# Shaping an antibody Fv against a Desulforhabdus cation transporter

An acidic protein surface poses a chemical problem: its carboxylates are comfortable in water, and a binder that covers them must replace the hydrogen bonds they lose. The site considered here mixes such groups with hydrophobic side chains and arginines, much of it on helices. It belongs to a cation transporter from Desulforhabdus, and the sequence may represent just one domain.

Target sequence: MGSSTSTIIDDLMCLAPHTEIAHHIPGRVRIKVLPSGYEMALDMDTDELIRCIPGITRIKVNPASRSLVIEYDQERLPYELWEKLRYLKGKPELEMEIRSRLQNVCA

Starting Fv: VH: QVQLKQSGPGLVAPSQSLSITCTVSGFSLTSYNVSWVRQPPGKGLEWLGVISRYGTTHYNSALKSRLTISKDNSKSQVFLKMNSLQSEDTARYYCASGLSRMKGMSYWGQGTSVTVSA VL: DVLMTQSPLSLPVSLGDQASISCRSSQSLLSWLLINLLEWYLQKPGQSPKLLIYKASSLASGVPNRFSGSGSGTDFTLKISRVEAEDLGVYYCFQSQETPYTFGGGTKLEIK

The predicted pose of the binder on its target:
């Protein structure tokens, strides 16, 4: 796994507890960025996310609600993997599981 | 302690290429973005480009056809290459780094003076 | 490209004066997450530039609190409450909202 992929996974896992899933159907998730995550989110480039994470196919920024709509390939990034983000706070072993699965997707 | 040290030639013939190396210490190139900035004598600062901690590059629009920024994370080195130099490219060239886009360029190299003369 | 216009180009002062430098951008520097991506730098003669302020109003490490930044969107101001000799040099604003990133033309703070 390349160093840029490892770096972007680290950044995503740092950002995740500072977000909420606002709406989720298979293949499309809307993620709201909480104020505590604004700086981290701005530091990430959506074009880099799409380039570095196989399975993310489109990201649309919604400034009015401070949210992102992410379209994704369910074969690479299963619906249930995204749903685990809802329970991430206070569960370090879940963080490790999600990280491991992202590393496998990017391999 | 964070340091950025620059090396490269000071005199360049017209139409030749410039190569400058910025060697960083005190941080990892996987954690910091590195920008290049130049300043012609007696004039202001001009941003040349950036290489992100992820390896993505962005360049000054007017110069992008002649610029290449690259890095070697394991050697802690960032490289600036500029082709087809002309007298207007005479300037002091800096590398600069920061933790993130919005926390600014906190660390600067000493600068490399480049003179393009016939 | 985002144009950054500074005024004045030269600002003569006496030590102890208050100083105010303006920067205007051709596009809003307010990000979609409501953070202004505007920085201020000071370059003293013969030295590399030094970061003073980031996010329009946050002081960089080691910068005295006589410096302050304000503004949002397209209009930004740097103020020095009491100018000291070490503050003399050229001040640049810089935007990192949109590539290519751009500097303003500079404002020279100098003694009358």
């Amino acid at each position: 796994m390349g160093s840029s992929t490892s770096t972007i996974i680290d950044d995503l896992m740092c950002l995740a507890p500072h977000t909420e899933i606002a709406h989720h159907i298979p293949g499309r998730v809307r993620i709201k960025v909480l104020p505590s995550g604004y700086e981290m989110a701005l530091d990430m480039d959506t074009d880099e996310l799409i380039r570095c994470i196989p399975g993310i196919t489109r990201i649309k920024v919604n400034p009015a609600s401070r949210s992102l709509v992410i379209e994704y390939d369910q074969e690479r990034l299963p619906y249930e993997l995204w749903e685990k983000l809802r329970y991430l706070k206070g569960k370090p072993e879940l963080e490790m599981e999600i990280r491991s699965r992202l590393q496998n997707v990017c391999a | 302690q964070v340091q950025l040290k620059q090396s490269g030639p000071g005199l360049v013939a017209p139409s030749q290429s410039l190569s400058i190396t910025c060697t960083v210490s005190g941080f990892s190139l996987t954690s910091y973005n590195v920008s290049w900035v130049r300043q012609p004598p007696g004039k202001g600062l001009e941003w040349l480009g950036v290489i992100s901690r992820y390896g993505t590059t962005h360049y000054n629009s007017a110069l992008k056809s002649r610029l290449t920024i690259s890095k070697d994370n394991s050697k802690s080195q960032v490289f600036l290459k500029m082709n087809s130099l002309q007298s207007e490219d005479t300037a002091r060239y800096y590398c600069a780094s920061g933790l993130s886009r919005m926390k600014g360029m906190s660390y600067w190299g000493q600068g490399t003076s480049v003179t393009v003369s016939a | 490209d985002v144009l950054m216009t500074q005024s004045p180009l030269s600002l003569p002062v006496s030590l102890g004066d208050q100083a105010s430098i303006s920067c205007r951008s051709s596009q809003s520097l307010l990000s979609w997450l409501l953070i202004n991506l505007l920085e201020w730098y000071l370059q003293k003669p013969g030295q590399s530039p030094k970061l003073l302020i980031y996010k329009a109003s946050s002081l960089a490490s080691g910068v005295p609190n006589r410096f302050s930044g304000s503004g949002s969107g397209t209009d930004f101001t740097l103020k020095i409450s009491r100018v000291e000799a070490e503050d003399l040099g050229v001040y640049y604003c810089f935007q990192s909202q949109e590539t290519p990133y751009t500097f303003g033309g500079g404002t020279k703070l100098e003694i009358k």

All structures here are computer models, and every effect on binding is predicted from them rather than measured. Binder residues are marked HC (heavy chain) or LC (light chain), and numbering is sequential along each chain. Each round is compared with the parent, the best design up to that point.

## Round 1: HC T to S at position 56

HC T56, in CDR-H2, hydrogen bonds to target E48. Replacing it with serine is predicted to leave affinity as it is, and the parent stays.

Serine only grazes E48, while HC R53 gains a salt bridge to target D43. Either the lost bond is worth little or the new pairing offsets it.

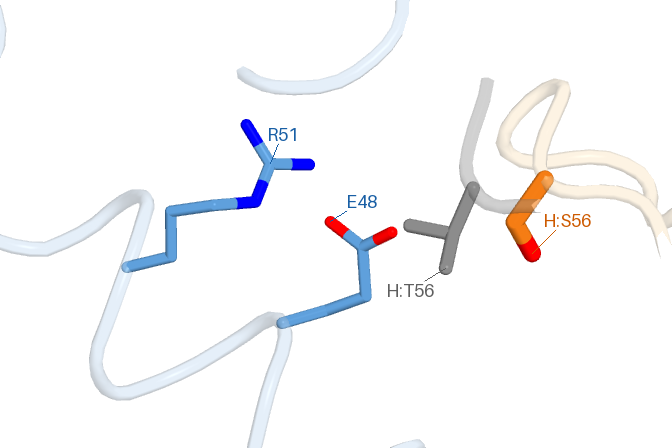
HC T to S at position 56 beside target E48 and R51, with the old side chain gray, the new one orange and target residues blue. In every panel, a dashed line is a polar contact in that particular model; the text goes by what most predictions agree on, which may be fewer bonds.

## Round 2: LC W to F at position 32

LC W32, in CDR-L1, lies against target V61, P63, R66, S67 and L68. Putting phenylalanine here loosens the modelled grip, so the parent is kept.

The smaller ring retains V61, P63 and L68 but loses R66 and S67. Despite new CDR-H3 contacts with target E39, LC K55 loses its salt bridge to that residue and LC S31 leaves target L42. The patch probably needs the breadth of an indole.

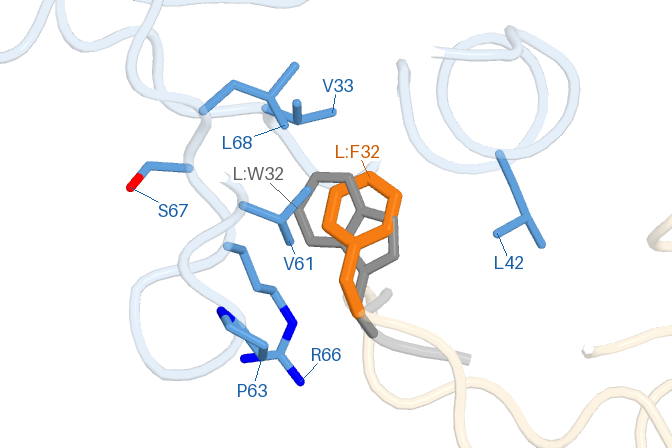
LC W to F at position 32, with target V33, L42, V61, P63, R66, S67 and L68.

## Round 3: HC L to F at position 99 and S to A at position 100

Both CDR-H3 residues sit at the fringe of target D43. With these substitutions, the binder is expected to be on par with the parent, which stays.

The new side chains remain just as peripheral, although HC M102 now meets D43. Neither appears placed to make use of extra hydrophobicity.

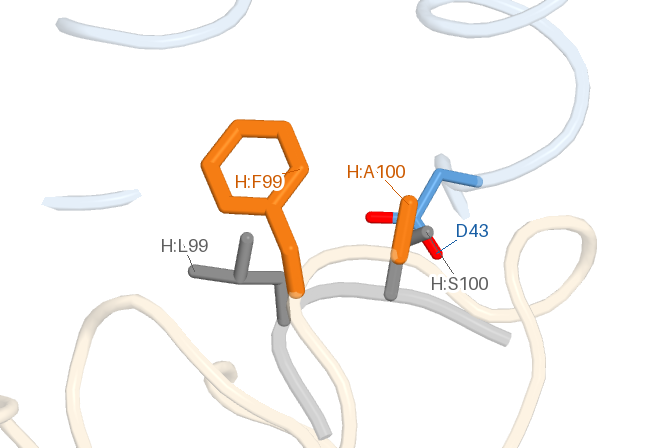
HC L to F at position 99 and S to A at position 100, near target D43.

## Round 4: HC Y to H at position 54 and LC W to F at position 32

HC Y54, in CDR-H2, rests against target T7, I8, D11 and E48 and hydrogen bonds to D11. LC W32 covers the patch around target P63. Together the substitutions weaken predicted affinity and are dropped.

Histidine keeps T7 and the bond to D11 but loses I8 and E48. Phenylalanine again gives up R66 and S67. Since it is unfavorable alone, the histidine's own effect remains unclear.

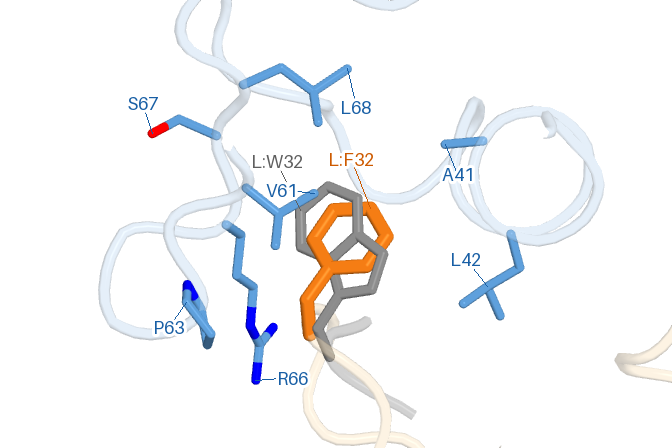
LC W to F at position 32, with target A41, L42, V61, P63, R66, S67 and L68.

## Round 5: HC S to G at position 100

HC S100 makes only glancing contact with target D43. Changing it to glycine leaves the computed grip unchanged, and the parent stands.

Glycine is similarly marginal to D43, suggesting that the serine side chain contributes little.

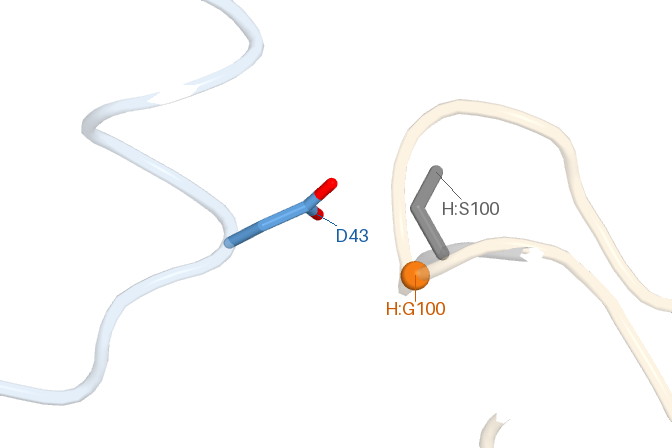
HC S to G at position 100, beside target D43.

## Round 6: HC T to I at position 30 and R to S at position 101

HC T30, in CDR-H1, brushes target T7. HC R101, in CDR-H3, hydrogen bonds to the backbone of target L42 and uses its own backbone to bond to target D43. The variant is predicted to bind about as well as the parent and is not kept.

Isoleucine still only skims T7. Serine loses the L42 bond but preserves the backbone link to D43. Unless the substitutions offset each other, the arginine side chain seems to add little.

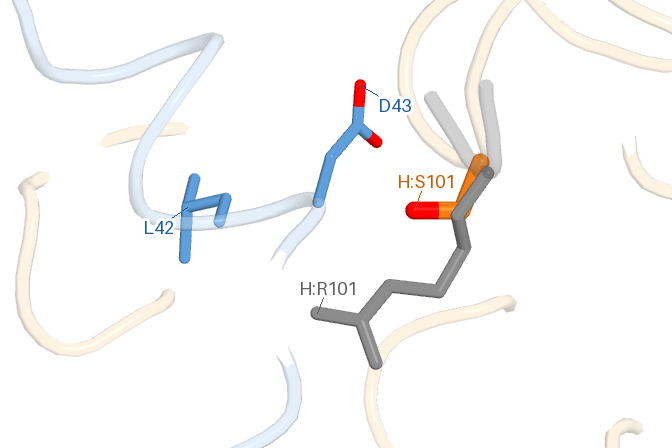
HC R to S at position 101, with target L42 and D43.

## Round 7: HC R to K at position 101

The parent still has HC R101 bonded to target L42 and D43. Lysine improves predicted affinity, and this design becomes the parent.

K101 keeps both bonds, and the HC Y54 backbone gains one to target R51. The local contacts do not explain the improvement. Perhaps the compact amine fits better than a broad guanidinium and lets neighboring loops settle.

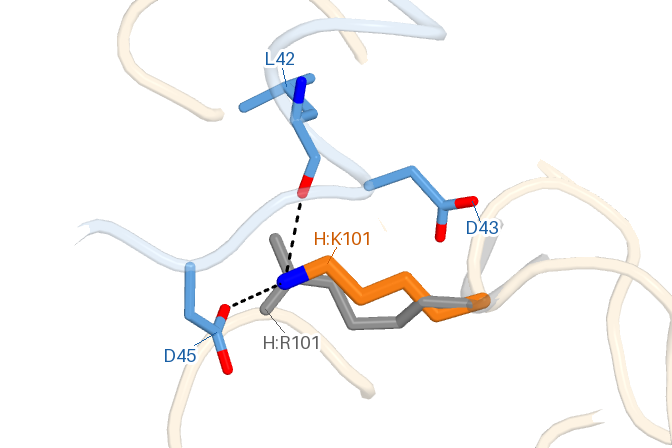
HC R to K at position 101, with target L42, D43 and D45.

## Round 8: HC S to R at position 100 and LC I to Q at position 35

In this parent, HC S100 touches target D43, and LC I35 in CDR-L1 nestles against target Y38, E39 and L42. Introducing both substitutions loosens the predicted grip, so neither is kept.

Arginine forms no salt bridge and hardly reaches D43. Glutamine retains only L42, and HC Y54 loses its bond to target R51. Poorer hydrophobic packing at LC position 35 is a plausible cause, though neither substitution is tested alone.

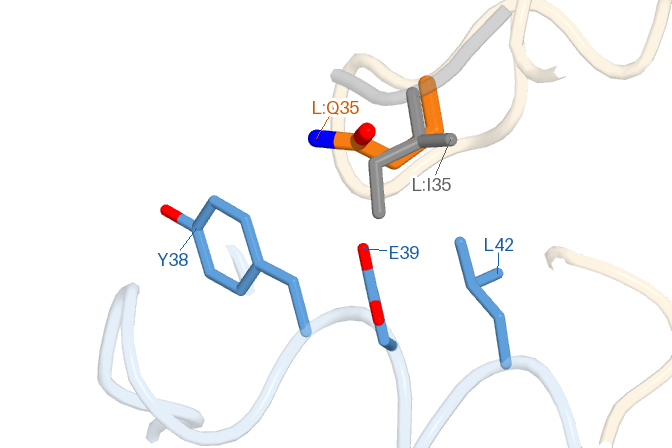
LC I to Q at position 35, with target Y38, E39 and L42.

## Round 9: HC L to R at position 29

HC L29, in CDR-H1, has no consistent contact with the target. With arginine, the model indicates a likely better binder, which becomes the parent.

R29 forms a salt bridge with target D10, and the HC Y54 backbone gains a bond to target S4. A long cationic side chain apparently recruits an acid that leucine could not use.

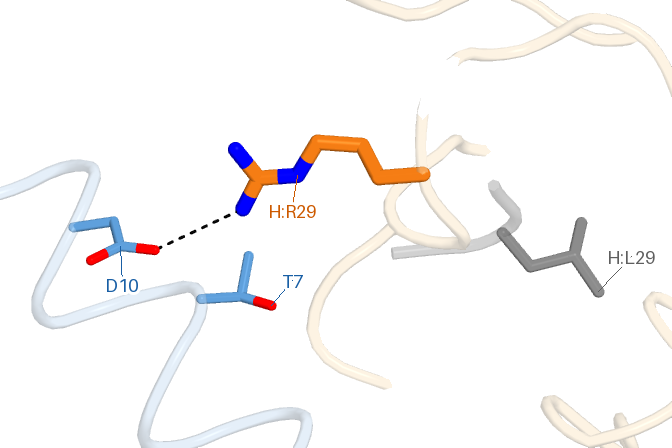
HC L to R at position 29 near target T7 and D10, with the old binder laid onto the new pose.

## Round 10: HC S to Y at position 100

HC S100 now hydrogen bonds to target D43. Tyrosine leaves predicted affinity about where it is, and serine stays.

The ring trades that bond for packing against D43. With glycine also tolerated, this position seems fairly indifferent to size.

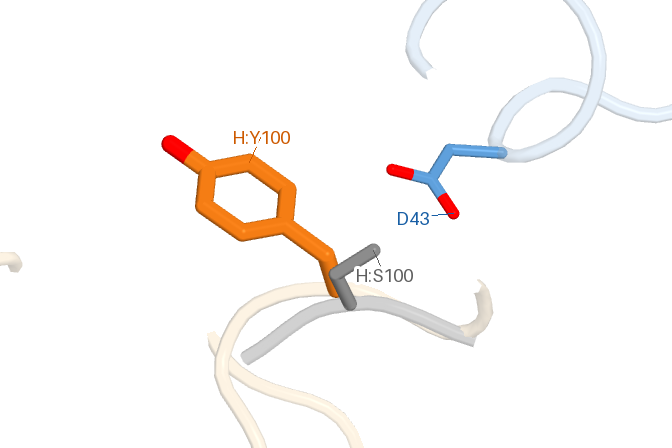
HC S to Y at position 100, beside target D43.

## Round 11: LC L to E at position 33

LC L33, in CDR-L1, fits among target V33, Y38, L42 and R66. Glutamate greatly loosens the modelled grip, and the parent is retained.

E33 makes a salt bridge with R66 but abandons the hydrophobic residues. LC W32 picks up target A41 and L42, while CDR-H2 loses contacts with target M44, E48 and R51. The ion pair probably cannot repay the lost packing and the cost of bringing a charge into a greasy patch.

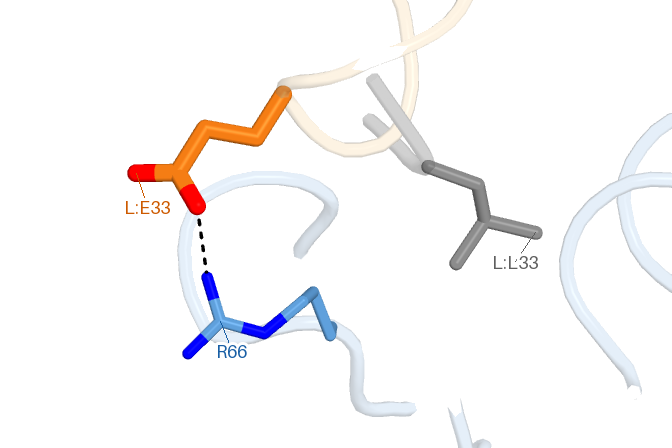
LC L to E at position 33 near target R66, with the old binder laid onto the new pose.

## Round 12: HC R to P at position 53 and T to P at position 56

HC R53 forms a salt bridge with target D11, and HC T56 hydrogen bonds to target E48 and R51. With prolines at both CDR-H2 positions, the design is predicted to be a far poorer binder and is discarded.

P53 has no stable target contact, and P56 merely grazes target M1 and G2. HC Y54 also loses its contacts with target S4, M44 and R51. Proline cannot donate hydrogen bonds and restricts the backbone, so the pair probably distorts the loop as well as removing its polar groups.

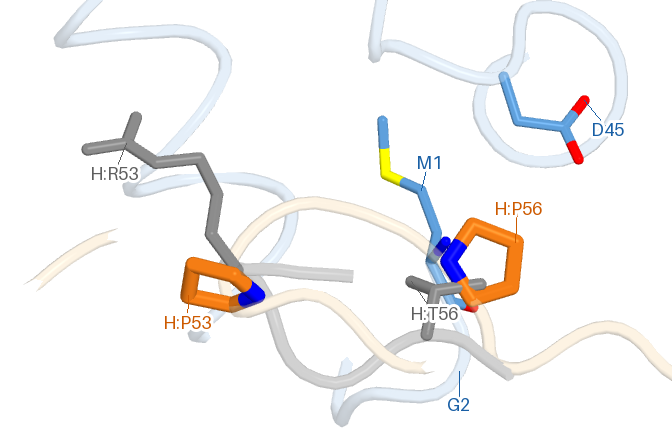
HC R to P at position 53 and T to P at position 56, with target M1, G2 and D45 and the old binder laid onto the new pose.

## Round 13: LC L to M at position 34

LC L34, in CDR-L1, leans against target R66. Methionine has no clear effect on predicted affinity, so leucine remains.

M34 makes the same contact, as might be expected from a nonpolar side chain of similar size.

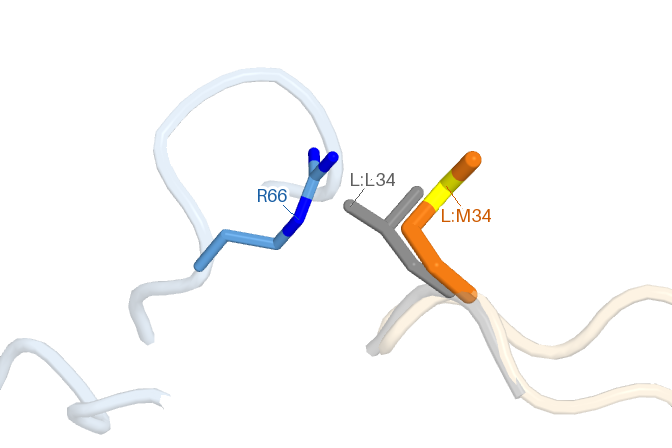
LC L to M at position 34, beside target R66.

## Round 14: HC G to L at position 55

HC G55, in CDR-H2, lies just within reach of target S4 and R51. Adding leucine leaves the computed grip much the same, and the parent stays.

L55 settles against S4. There is room for it, but a small polar partner presumably offers little hydrophobic reward.

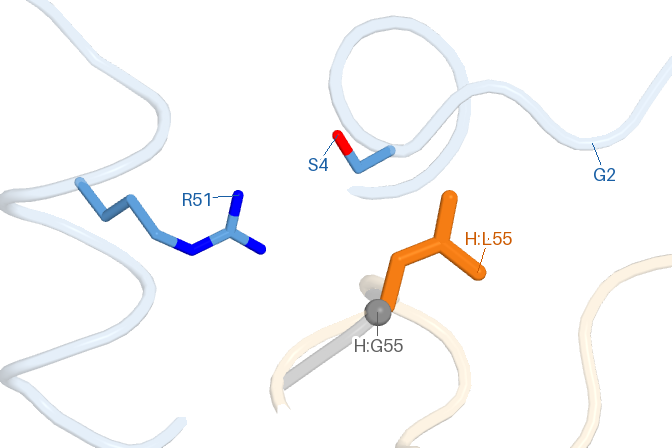
HC G to L at position 55, with target G2, S4 and R51.

## Round 15: LC L to T at position 34

LC L34 still rests on target R66. The threonine variant is expected to match the parent and is not carried forward.

T34 only brushes target Y38 and R66. Since leucine, methionine and threonine fare alike, close packing here seems dispensable.

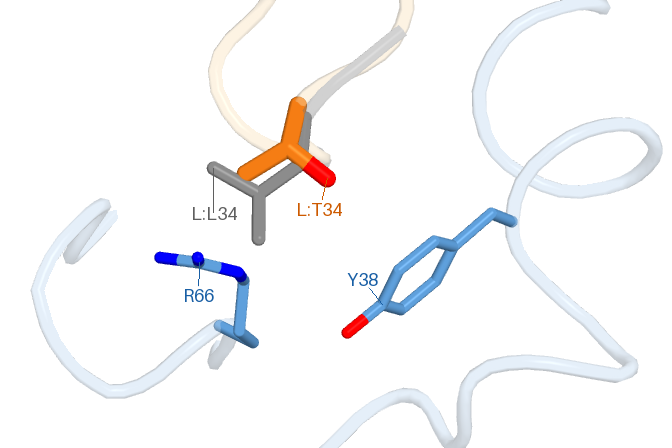
LC L to T at position 34, with target Y38 and R66.

## Round 16: HC H to Y at position 58 and LC T to Y at position 99

HC H58, in CDR-H2, is in faint contact with target D45 and D47. LC T99, in CDR-L3, has no lasting target contact. Together the tyrosines improve predicted affinity, and both enter the new parent.

HC Y58 packs against and hydrogen bonds to D47, while LC Y99 does the same with D45. HC R53 and K101 add packing, although HC Y54 loses its bond to target S4. Tyrosine plausibly suits these acids because its ring spans the gap and its hydroxyl donates a bond. Their separate contributions are unknown.

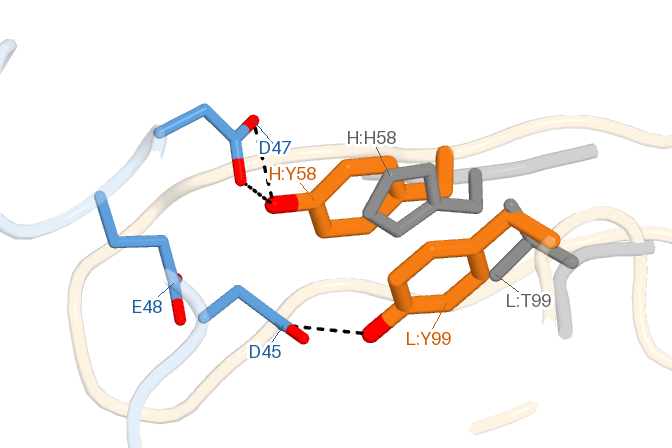
HC H to Y at position 58 and LC T to Y at position 99, with target D45, D47 and E48.

## Round 17: HC K to R at position 101 and LC Q to D at position 97

HC K101 bonds to target L42 and D43 and now also forms a salt bridge with target D45. LC Q97, in CDR-L3, makes no regular target contact. Applying both substitutions loosens the predicted grip, so the parent is kept.

Arginine shifts to D45 and a salt bridge with target D47, leaving L42 and D43, and HC T56 loses its bond to target R51. LC D97 stays out of contact. The result agrees with the lysine preference in round 7, but adding an acid near an acidic surface may also hurt.

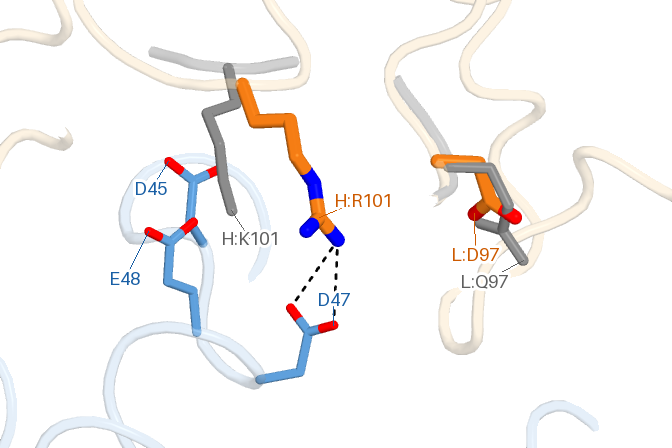
HC K to R at position 101 and LC Q to D at position 97, with target D45, D47 and E48 and the old binder laid onto the new pose.

## Round 18: HC S to R at position 52 and T to S at position 56

In CDR-H2, HC S52 hydrogen bonds to target E48, while HC T56 bonds to target E48 and R51. With both substitutions, the design is predicted to bind better than the parent, and both are kept.

R52 forms salt bridges with target D43, D45 and E48 and bonds to the D43 backbone. S56 preserves the threonine's contacts, and HC Y54 regains its bond to target S4. Serine at position 56 is neutral in round 1, albeit on an earlier parent, so the arginine in the acid cluster is the likelier source of the gain.

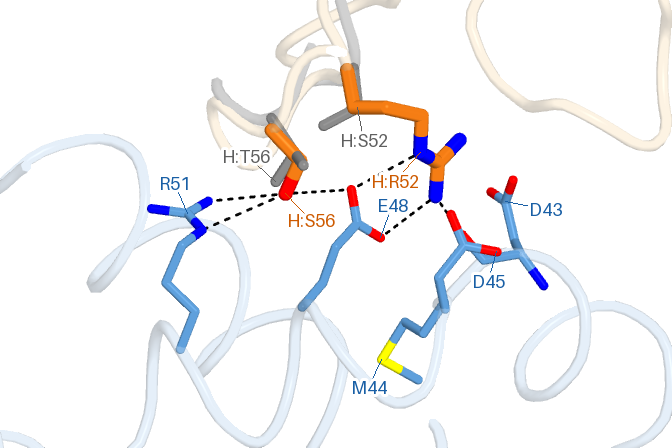
HC S to R at position 52 and T to S at position 56, with target D43, M44, D45, E48 and R51.

## The resulting design

The round 18 design is the best overall, with a confidently modelled interface and far better predicted binding than the start. It carries HC R29, R52, S56, Y58 and K101, plus LC Y99.

Final Fv: VH: QVQLKQSGPGLVAPSQSLSITCTVSGFSRTSYNVSWVRQPPGKGLEWLGVIRRYGSTYYNSALKSRLTISKDNSKSQVFLKMNSLQSEDTARYYCASGLSKMKGMSYWGQGTSVTVSA VL: DVLMTQSPLSLPVSLGDQASISCRSSQSLLSWLLINLLEWYLQKPGQSPKLLIYKASSLASGVPNRFSGSGSGTDFTLKISRVEAEDLGVYYCFQSQEYPYTFGGGTKLEIK

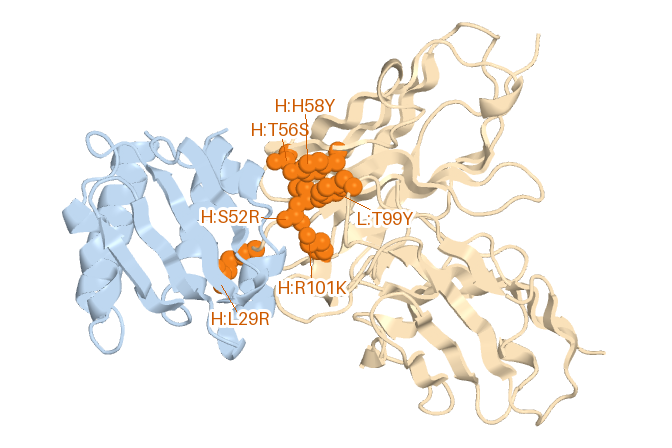
The final complex, with the target pale blue, the binder pale orange and side chains that differ from the start as orange spheres.

## What this target wants from a binder

The predictions favor cations and hydrogen-bond donors around target D43, D45, D47 and E48: arginine at HC 52, lysine at HC 101, tyrosines at HC 58 and LC 99, and a small hydroxyl residue at HC 56. HC R53 and Y54 hold target D11. Arginine is also favored at HC 29, although its salt bridge to target D10 is not evident in the final model.

Across the hydrophobic patch formed by target V33, Y38, L42, V61, P63 and L68, the models favor a broad tryptophan at LC 32, leucine at LC 33 and probably isoleucine at LC 35. HC M102 and LC K55 support the neighboring target E39.

The changes to avoid, by these predictions, are a smaller ring at LC 32, an acid at LC 33 even when it gains a salt bridge, and paired prolines in CDR-H2. HC 55, 99 and 100 and LC 34 tolerate several side chains but show no predicted gain.